The starting design is a 75-residue helical minibinder that lies with its first and third helices against the target, a PEP-CTERM protein-sorting domain-containing protein from Pirellulales.

Target sequence: MMHRCNFLAHACRVAFVATACLALPARGDTLLSGFEGDLSSSAGPAWSTGLTHSYTAAGATQGSTAIELTHGTGWTQNFTLDGGAVAPIVASSDKFLLDATVPATAEWRQLFIVMQGAGLGWSQRGPYDLPAGATTPVSLDLAAEGFKAAAAAGDQSWWQVYLIFQGGDVGAPSQITTTIDNIRFSAVPEPATAAMAIGGLIGAAFIRRRRS

Starting binder sequence: SEEREFYREQNELFEELMQEYDRSGPDGDTRDFIERFLKKRGLPIDLEDVANMTIQEFMEALERYMEEQYRRRRR

Predicted structure:
Amino acid sequence: MMHRCNFLAHACRVAFVATACLALPARGDTLLSGFEGDLSSSAGPAWSTGLTHSYTAAGATQGSTAIELTHGTGWTQNFTLDGGAVAPIVASSDKFLLDATVPATAEWRQLFIVMQGAGLGWSQRGPYDLPAGATTPVSLDLAAEGFKAAAAAGDQSWWQVYLIFQGGDVGAPSQITTTIDNIRFSAVPEPATAAMAIGGLIGAAFIRRRRS
Amino acid sequence: SEEREFYREQNELFEELMQEYDRSGPDGDTRDFIERFLKKRGLPIDLEDVANMTIQEFMEALERYMEEQYRRRRR
Repeated sequence: MMHRCNFLAHACRVAFVATACLALPARGDTLLSGFEGDLSSSAGPAWSTGLTHSYTAAGATQGSTAIELTHGTGWTQNFTLDGGAVAPIVASSDKFLLDATVPATAEWRQLFIVMQGAGLGWSQRGPYDLPAGATTPVSLDLAAEGFKAAAAAGDQSWWQVYLIFQGGDVGAPSQITTTIDNIRFSAVPEPATAAMAIGGLIGAAFIRRRRS
Repeated sequence: SEEREFYREQNELFEELMQEYDRSGPDGDTRDFIERFLKKRGLPIDLEDVANMTIQEFMEALERYMEEQYRRRRR
């Protein structure tokens, strides 16, 4: 009876600690655009576009629909997120992520991502290759590319994100499509980093005792 | 491929264009920018054909020019 009571209390404490560690925020996304019938995002700013577009289940990777954009084969800059609220989101995020779907026709696509804001001139990244007939996850490391720091250092009055599409036969007159879903800014959850930091603190204590 | 190389060249040109345009500031004159850009690159585009364009219209004109050069190369 004493073993059973102590074991259960001990197991409950271990399970509680493990549950608390697993309950660390797995939150990655600060702003989410799921294109469920409109251009809105979870953080309030809306995407702006002059492109012909529709909402389709084909290529949806989050929710029920994605946005299908109709564009020419050349360099196109008509899909933009703009607003004062974007800058603090970039400043607190590690990655800008999206999923892009290209039809199984013979035409490939590529994508560029542009950041521009208070204290940051036109800064283009890419190309991101979008193979035909595939859904491709696209990732931009905002920290490594200096955008997180630039957004944090700026006056945060404005920030713009542009998506720029190219692909298909050079100069073909036909309109082509690229489908976008699940655009998000994310902060990398750090359960492994927290575990390594805890382990590093324990290891540093052991190393210090060895040396002294 | 030749297509990927064409798009690489176009992207480099248009990135440079947008960076130079951005550096001209909010008070910069688009006509003066277009003139300087054409002269810098030695592009055989008549300034009077493009001088009153918006930056977007100018980029579309450059795109058509580059596409035509690509087609001539493939003939």

All structures and outcomes here come from computer prediction, and none has been checked by experiment.

The first helix makes most of the contacts. At one end, binder Arg4 and Tyr7 lie against target Trp108, with Tyr7 also reaching the target loop from Gln166 to Val170. In the middle, binder Gln10, Asn11 and Phe14 gather around target Trp75, and farther along, binder Met18 and Asp22 meet target Trp122. The third helix runs past the target's Gly74, Trp75, Val170 and Gly171. Each candidate is made from the best design so far and compared with it.

The first candidate changes binder Tyr7 to Trp and Tyr70 to Ile, and the calculation disfavors it. Tyr7 normally hydrogen-bonds to the backbone of target Thr73 and Gly168, its ring resting against Trp108 and the neighboring loop, while Tyr70 touches target Val170. The variant cannot be placed reliably, so its contacts are unknown. Tryptophan is bulkier and lacks the hydroxyl, which may suit this site poorly, but Ile70 could contribute too.

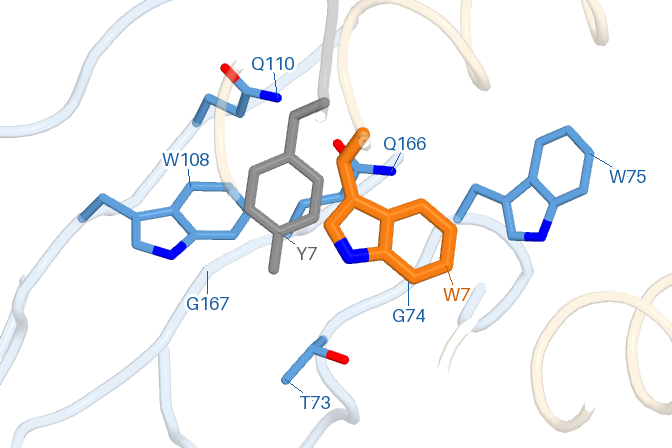
Tyr7 to Trp near target Thr73, Trp108, Gln166 and Gly167, with the old side chain gray, the new one orange and target residues blue. These views use one predicted model apiece and draw its polar contacts as dashes; the text counts only contacts that most of the models share.

Next, binder Asn11 goes to Ala, Gln56 to Glu, Glu63 to Asp and Tyr70 to Phe. This set is strongly disfavored, and no dependable binding arrangement emerges. In the starting design, Asn11 hydrogen-bonds to target Gln166 and Glu63 to the backbone of target Gly74 and Trp75, while Gln56 has no consistent partner. Shorter side chains might fall short of those bonds, though the loss cannot be assigned to any one substitution.

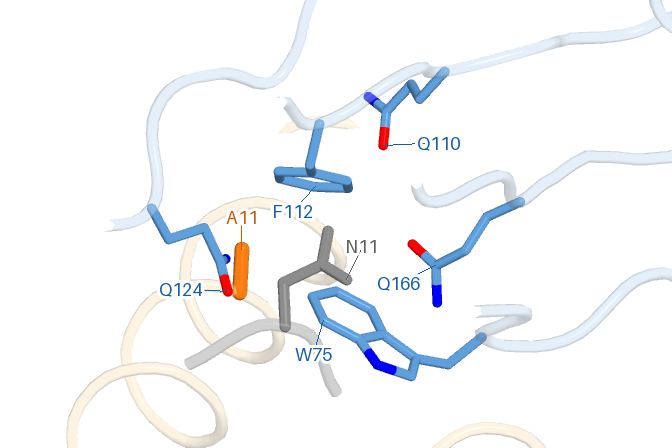
Asn11 to Ala among target Trp75, Phe112, Gln124 and Gln166.

Changing binder Gln19 to Lys and Met59 to Gln is favored by the calculation. Gln19 only grazes target Trp122, whereas Lys19 lies against it, plausibly because its longer hydrocarbon stem can cover more of the ring. Gln59 keeps methionine's contact with target Trp75, and binder Arg71 loses its hydrogen bond to the backbone of target Gly171. The new contact at position 19 may explain the gain, but it is not tested alone. Both substitutions are carried forward.

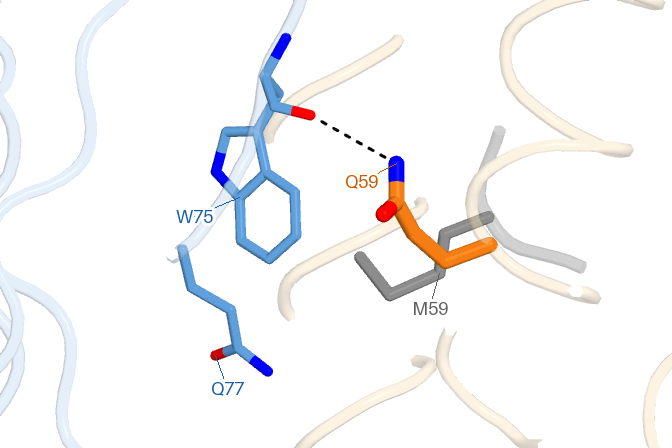
Met59 to Gln beside target Trp75 and Gln77.

A candidate combining binder Arg4 to Leu, Tyr7 to Trp, Glu15 to Ala and Lys19 to Met is heavily disfavored. It alters much of the first helix's contact face: Arg4's salt bridge to target Asp129, Tyr7's fit against the loop, and the contacts of Glu15 and Lys19 with target Gln124 and Trp122. The model finds no trustworthy placement. Trp7 has now appeared in both candidates that unsettle the loop site, making it a suspect, although always in company.

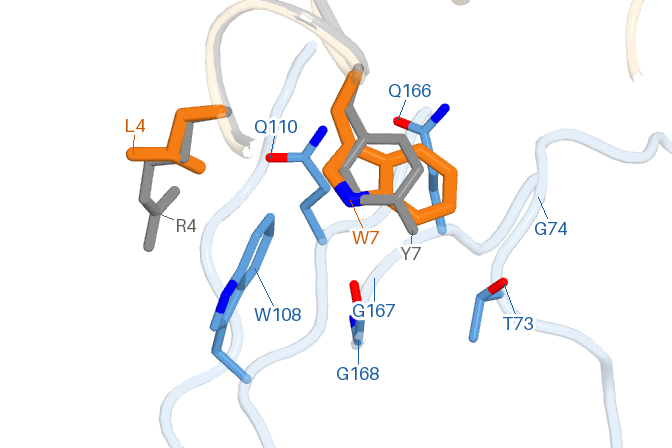
Tyr7 to Trp and Arg4 to Leu, overlaid on the earlier design's pose near target Trp108, Gln166 and Gly168.

With binder Glu67 to Ala and Tyr70 to Phe, the calculation comes out against the candidate. Phe70 still rests on target Val170, as tyrosine does. Ala67, however, hardly reaches target Val170 or Gly171, where glutamate lies against Gly171. The likelier cost is therefore at position 67, where a methyl group seems too small to cover the loop.

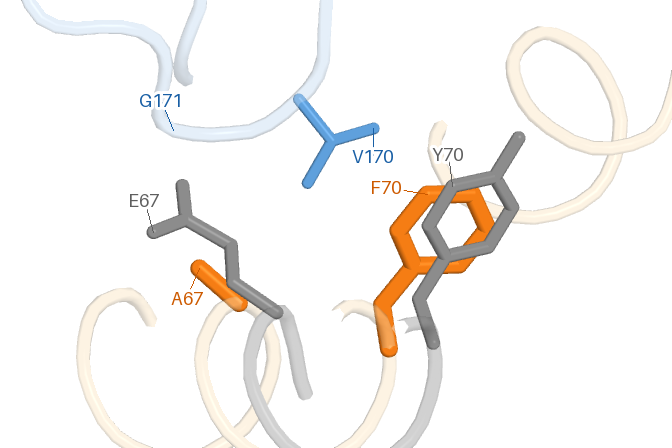
Glu67 to Ala and Tyr70 to Phe next to target Val170 and Gly171.

Binder Asp22 to Val with Glu63 to Asp is disfavored by a wide margin. Asp22 hydrogen-bonds to target Gln116, which a valine side chain cannot do, and Glu63 sits against target Gly74, which the shorter aspartate may struggle to reach. Either could matter, but the variant's position is too uncertain to show what happens.

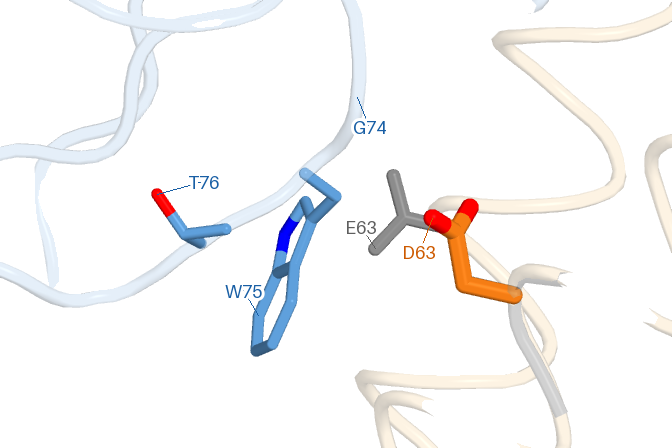
Glu63 to Asp, superimposed on the earlier design's pose by target Gly74, Trp75 and Thr76.

Another candidate turns binder Glu3 to Tyr and Gln10 to Tyr. The calculation strongly disfavors the pair and yields no reliable complex. Replacing Glu3 removes a negative charge near target Asp169, which in principle should help. Gln10, though, hydrogen-bonds to target Gln166 and the backbone of Trp75, and a rigid aromatic ring may be unable to take its place. Crowding at either position is possible.

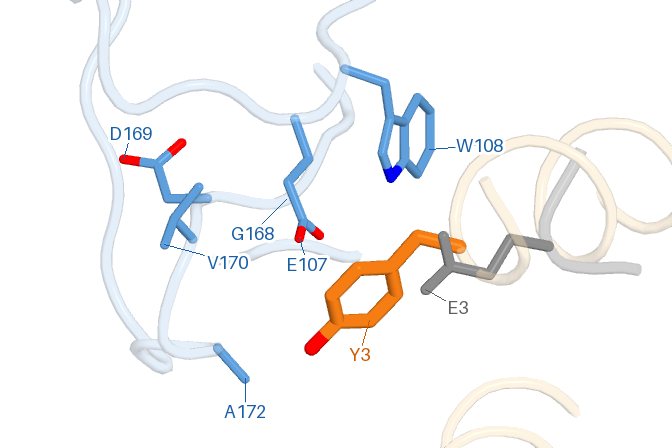
Glu3 to Tyr near target Glu107, Trp108, Asp169 and Val170.

Binder Glu3 to Lys together with Asn11 to Ala is favored. Where Glu3 faces the like charge of target Asp169, Lys3 forms salt bridges with both Asp169 and Glu107 and lies against Trp108. Ala11 gives up asparagine's hydrogen bond to target Gln166, but nestles against Trp75 and Phe112, and its backbone bonds to target Gln124. Better charge matching and a closer approach of the helix probably both help. Ala11 is evidently acceptable here, despite its presence in an earlier disfavored set. Both substitutions join the best design so far.

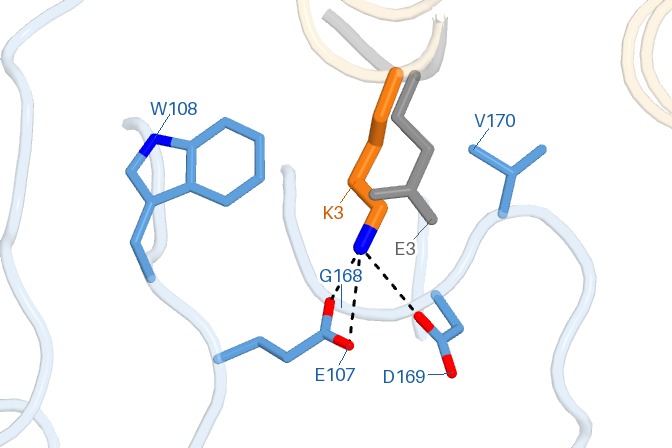
Glu3 to Lys beside target Glu107, Trp108 and Asp169.

Taking binder Lys3 to Arg and Gln10 to Glu produces a strongly disfavored candidate. Arg3 keeps the salt bridge to target Glu107 but loses Asp169 and Trp108. Glu10 still bonds to target Gln166 and adds contacts with Gly74 and Trp75. Meanwhile binder Phe6 leaves target Val170, and Tyr7 trades contacts with target Gln166 and Gly167 for Thr73. This suggests that the helix shifts along the loop, either because arginine fits differently or because Glu10 brings charge into a close-fitting site.

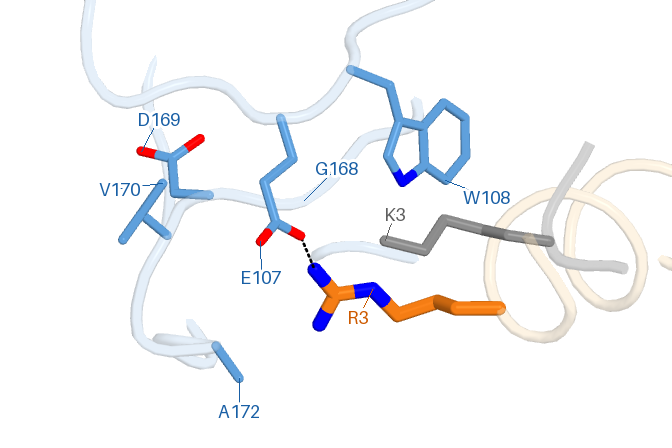
Lys3 to Arg near target Glu107, Trp108 and Asp169.

The calculation sharply disfavors binder Tyr7 to Asp paired with Tyr70 to Phe, leaving the binding arrangement unresolved. Tyr7 spans target Trp108, Gln166, Gly167 and Val170 and bonds to the loop's backbone. Aspartate has neither the ring nor the reach, and would put negative charge near an acidic loop. Since Phe70 has already been seen to preserve its contact with target Val170, position 7 is the more probable cause.

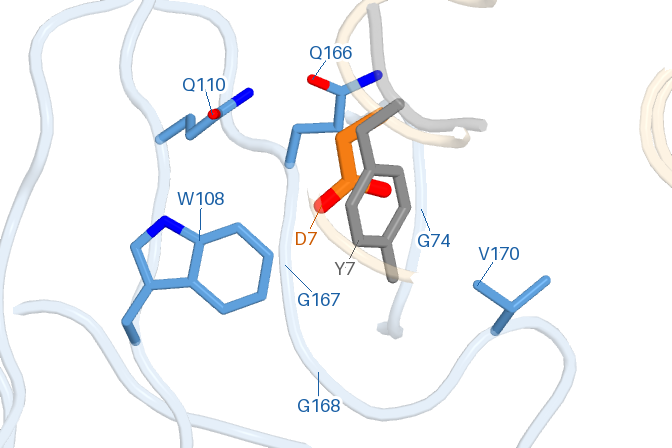
Tyr7 to Asp, placed on the earlier design's pose among target Trp108, Gln166, Gly168 and Val170.

When binder Glu15 goes to Lys and Lys19 to Leu, the result is again heavily disfavored. The original residues rest on target Gln124 and Trp122, respectively, and the variant has no credible placement. One substitution reverses a charge and the other removes one, but neither original forms a salt bridge with the target, so the contacts do not explain a loss this large.

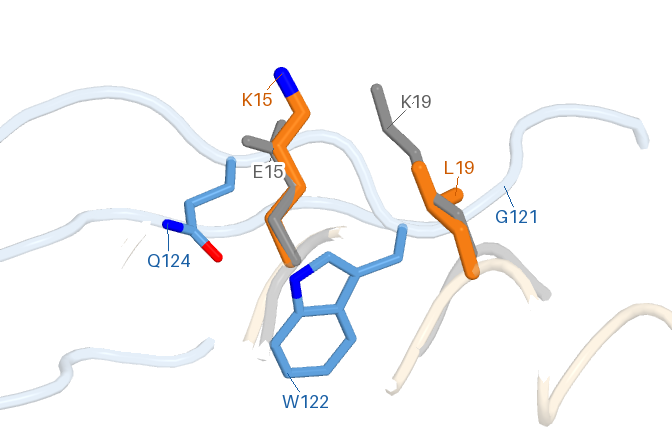
Glu15 to Lys and Lys19 to Leu by target Gly121, Trp122 and Gln124.

The next candidate changes binder Phe14 to Met, Glu67 to Val, Tyr70 to Phe and Arg74 to Gln, and the calculation favors it. The partners stay the same: Met14 on target Trp75, Val67 on target Val170 and Gly171, and Phe70 on Val170. Binder position 74 has no lasting contact before or after. Valine may suit the nonpolar loop surface better than glutamate while reaching farther than alanine, and flexible methionine may settle more easily against the tryptophan. The contacts alone do not identify the source of the gain. The whole set is carried forward.

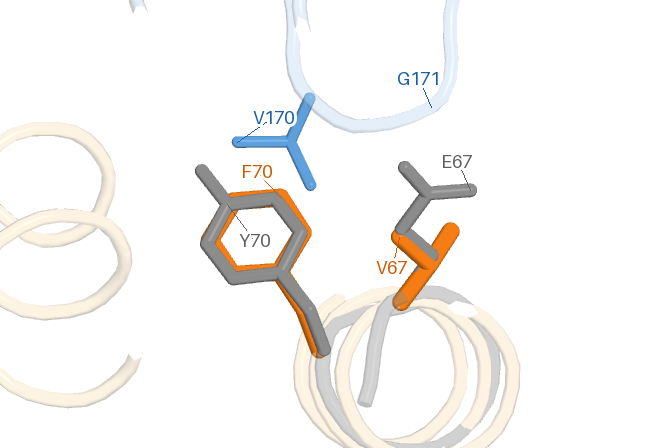
Glu67 to Val and Tyr70 to Phe against target Val170 and Gly171.

Binder Ala11 to Ser with Ile55 to Phe leaves the calculation essentially indifferent. Like alanine, Ser11 touches target Trp75 and Phe112 and keeps the backbone bond to Gln124, so there appears to be room for a small hydroxyl. Position 55 stays clear of any regular target contact with either side chain. Neither substitution is kept.

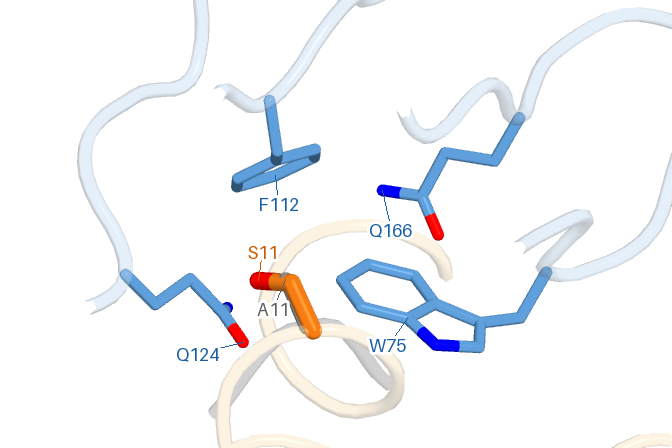
Ala11 to Ser among target Trp75, Phe112, Gln124 and Gln166.

Changing binder Lys3 to Leu and Ala11 to Val is disfavored, and by a large amount. Leu3 touches target Val170 but gives up the salt bridges to Glu107 and Asp169 and the contact with Trp108. Val11 still meets target Trp75 and Phe112, yet its backbone bond to Gln124 disappears, as does the bond from binder Asp22 to the backbone of target Trp122. The branched valine may hold the helix away from the surface, compounding the lost charge pairing.

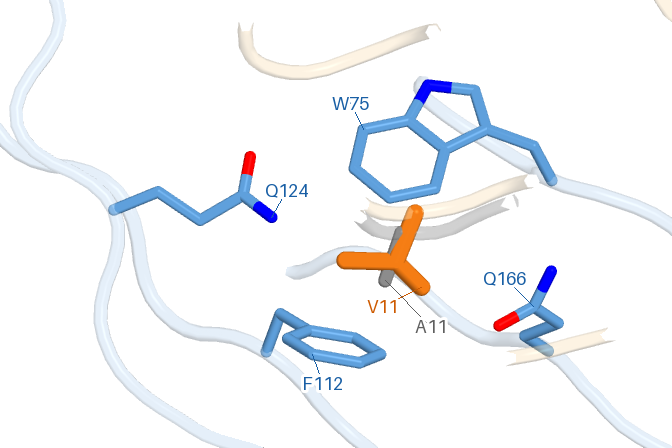
Ala11 to Val beside target Trp75, Phe112 and Gln124.

A candidate carrying binder Tyr7 to Leu, Ala11 to Trp, Met14 to Gln and Glu63 to Leu is strongly disfavored. Leu7 retains contact with target Trp108, Gln166 and Val170 but none of tyrosine's hydrogen bonds. Trp11 reaches target Pro127 and loses the backbone bond to Gln124. Gln14 and Leu63 both touch target Trp75, though Leu63 cannot bond to its backbone. Binder Lys3 also exchanges its bridge to target Asp169 for a backbone bond at Gly168, and binder Gln10 lets go of target Gln166. The added hydrophobic bulk apparently fails to repay the disrupted polar network.

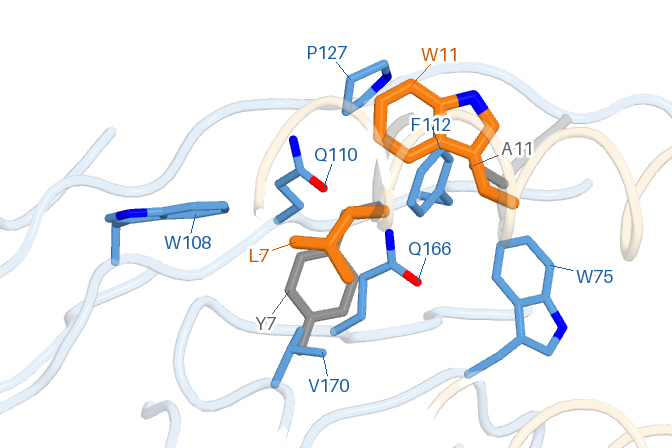
Tyr7 to Leu and Ala11 to Trp near target Trp75, Trp108, Phe112, Pro127 and Gln166.

Binder Met18 to Gln, Gln59 to Asp, Glu63 to Arg and Phe70 to Tyr are together neither favored nor disfavored. Gln18 stays on target Trp122 and Tyr70 on target Val170. Asp59 loses the hydrogen bond that Gln59 now makes to target Gln77, Arg63 leans on target Trp75 without bonding to its backbone, and binder Asp22 loses its bond to target Gln116. These bonds seem dispensable here, unless the changes offset one another. The best design so far stays as it is.

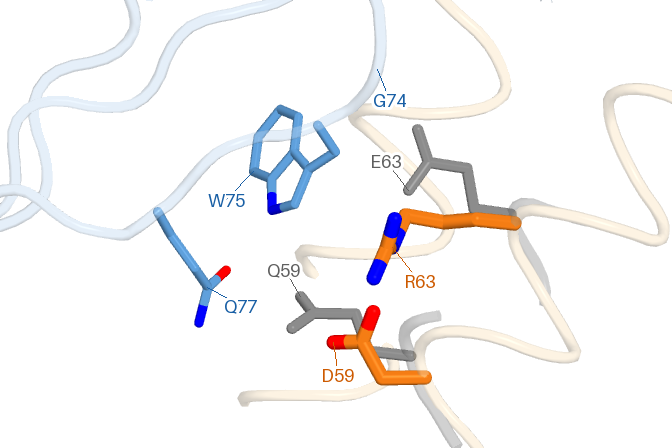
Glu63 to Arg and Gln59 to Asp by target Gly74, Trp75 and Gln77.

The combination of binder Lys3 to Arg, Arg4 to Asp, Glu15 to Arg and Val67 to Ile is heavily disfavored, with no settled position on the target. Asp4 would put a like charge where Arg4 pairs with target Asp129, and Arg3 may fit the target's Glu107 and Asp169 less well than lysine. The contacts of binder position 15 with target Gln124 and position 67 with target Val170 may also be disturbed, so the causes cannot be separated.

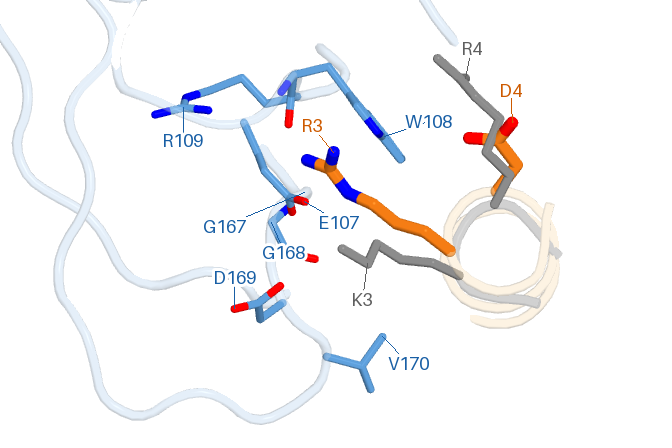
Lys3 to Arg and Arg4 to Asp, laid over the earlier design's pose near target Glu107, Trp108 and Asp169.

For binder Arg4 to Leu with Glu63 to Arg, the calculation shows no real preference. Leu4 keeps the contact with target Trp108 while losing the salt bridge to Asp129. Arg63 stays against target Gly74 without the bond to Trp75's backbone. Covering the tryptophan may thus matter more at position 4 than carrying a positive charge. Neither substitution is adopted.

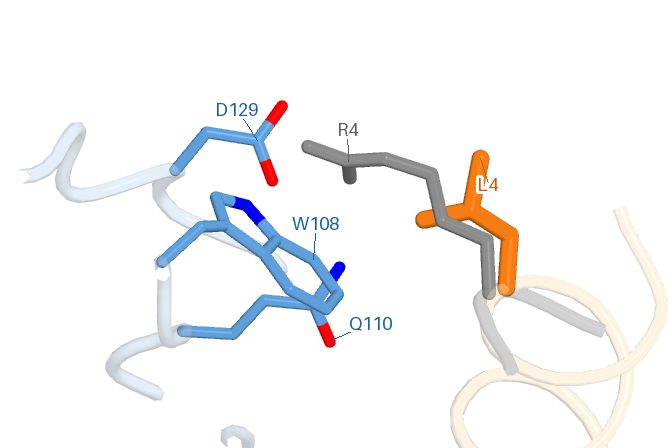
Arg4 to Leu near target Trp108, Gln110 and Asp129.

The best design overall carries Glu3 to Lys, Asn11 to Ala, Phe14 to Met, Gln19 to Lys, Met59 to Gln, Glu67 to Val, Tyr70 to Phe and Arg74 to Gln. It is strongly favored over the starting design, and its interface is predicted with confidence.

Its sequence: SEKREFYREQAELMEELMKEYDRSGPDGDTRDFIERFLKKRGLPIDLEDVANMTIQEFQEALERYMVEQFRRRQR

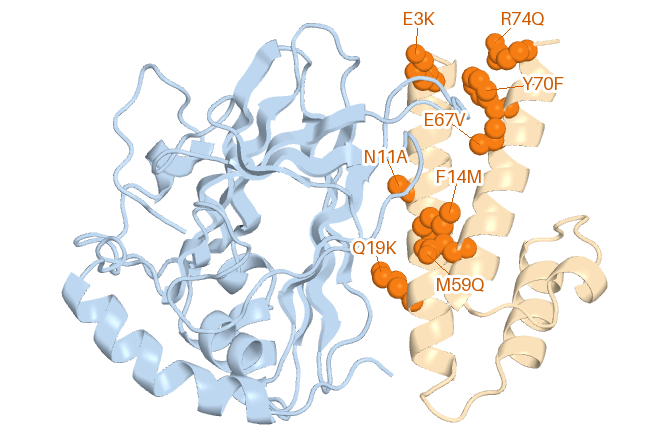
The whole final complex, with the target pale blue, the binder pale orange and side chains that differ from the start as orange spheres.

The predictions favor a binder anchored by its first helix, although substitutions always come in groups and single-position preferences remain inferences. Tyrosine at binder position 7 both covers target Trp108 and bonds to the loop backbone, and every candidate replacing it is disfavored. Lysine at position 3 complements target Glu107 and Asp169, while arginine or leucine at 4 covers Trp108. Around target Trp75, Phe112 and Gln166, the favored pattern is glutamine at binder position 10, alanine or serine at 11 and methionine at 14. Binder Glu15, Lys19 and Asp22 are worth keeping along target Gln124 and Trp122.

On the third helix, the predictions favor valine at binder position 67 and an aromatic ring at 70 against target Val170. Binder positions 18, 59 and 63 look more forgiving, with long side chains of either charge accepted at 63. The features to avoid, on this computed evidence, are acidic residues at binder positions 3 and 4, branched or bulky residues at 11, short side chains at 63 and 67, and hydrophobic replacements that give up the polar contacts of Lys3, Tyr7 and Gln10.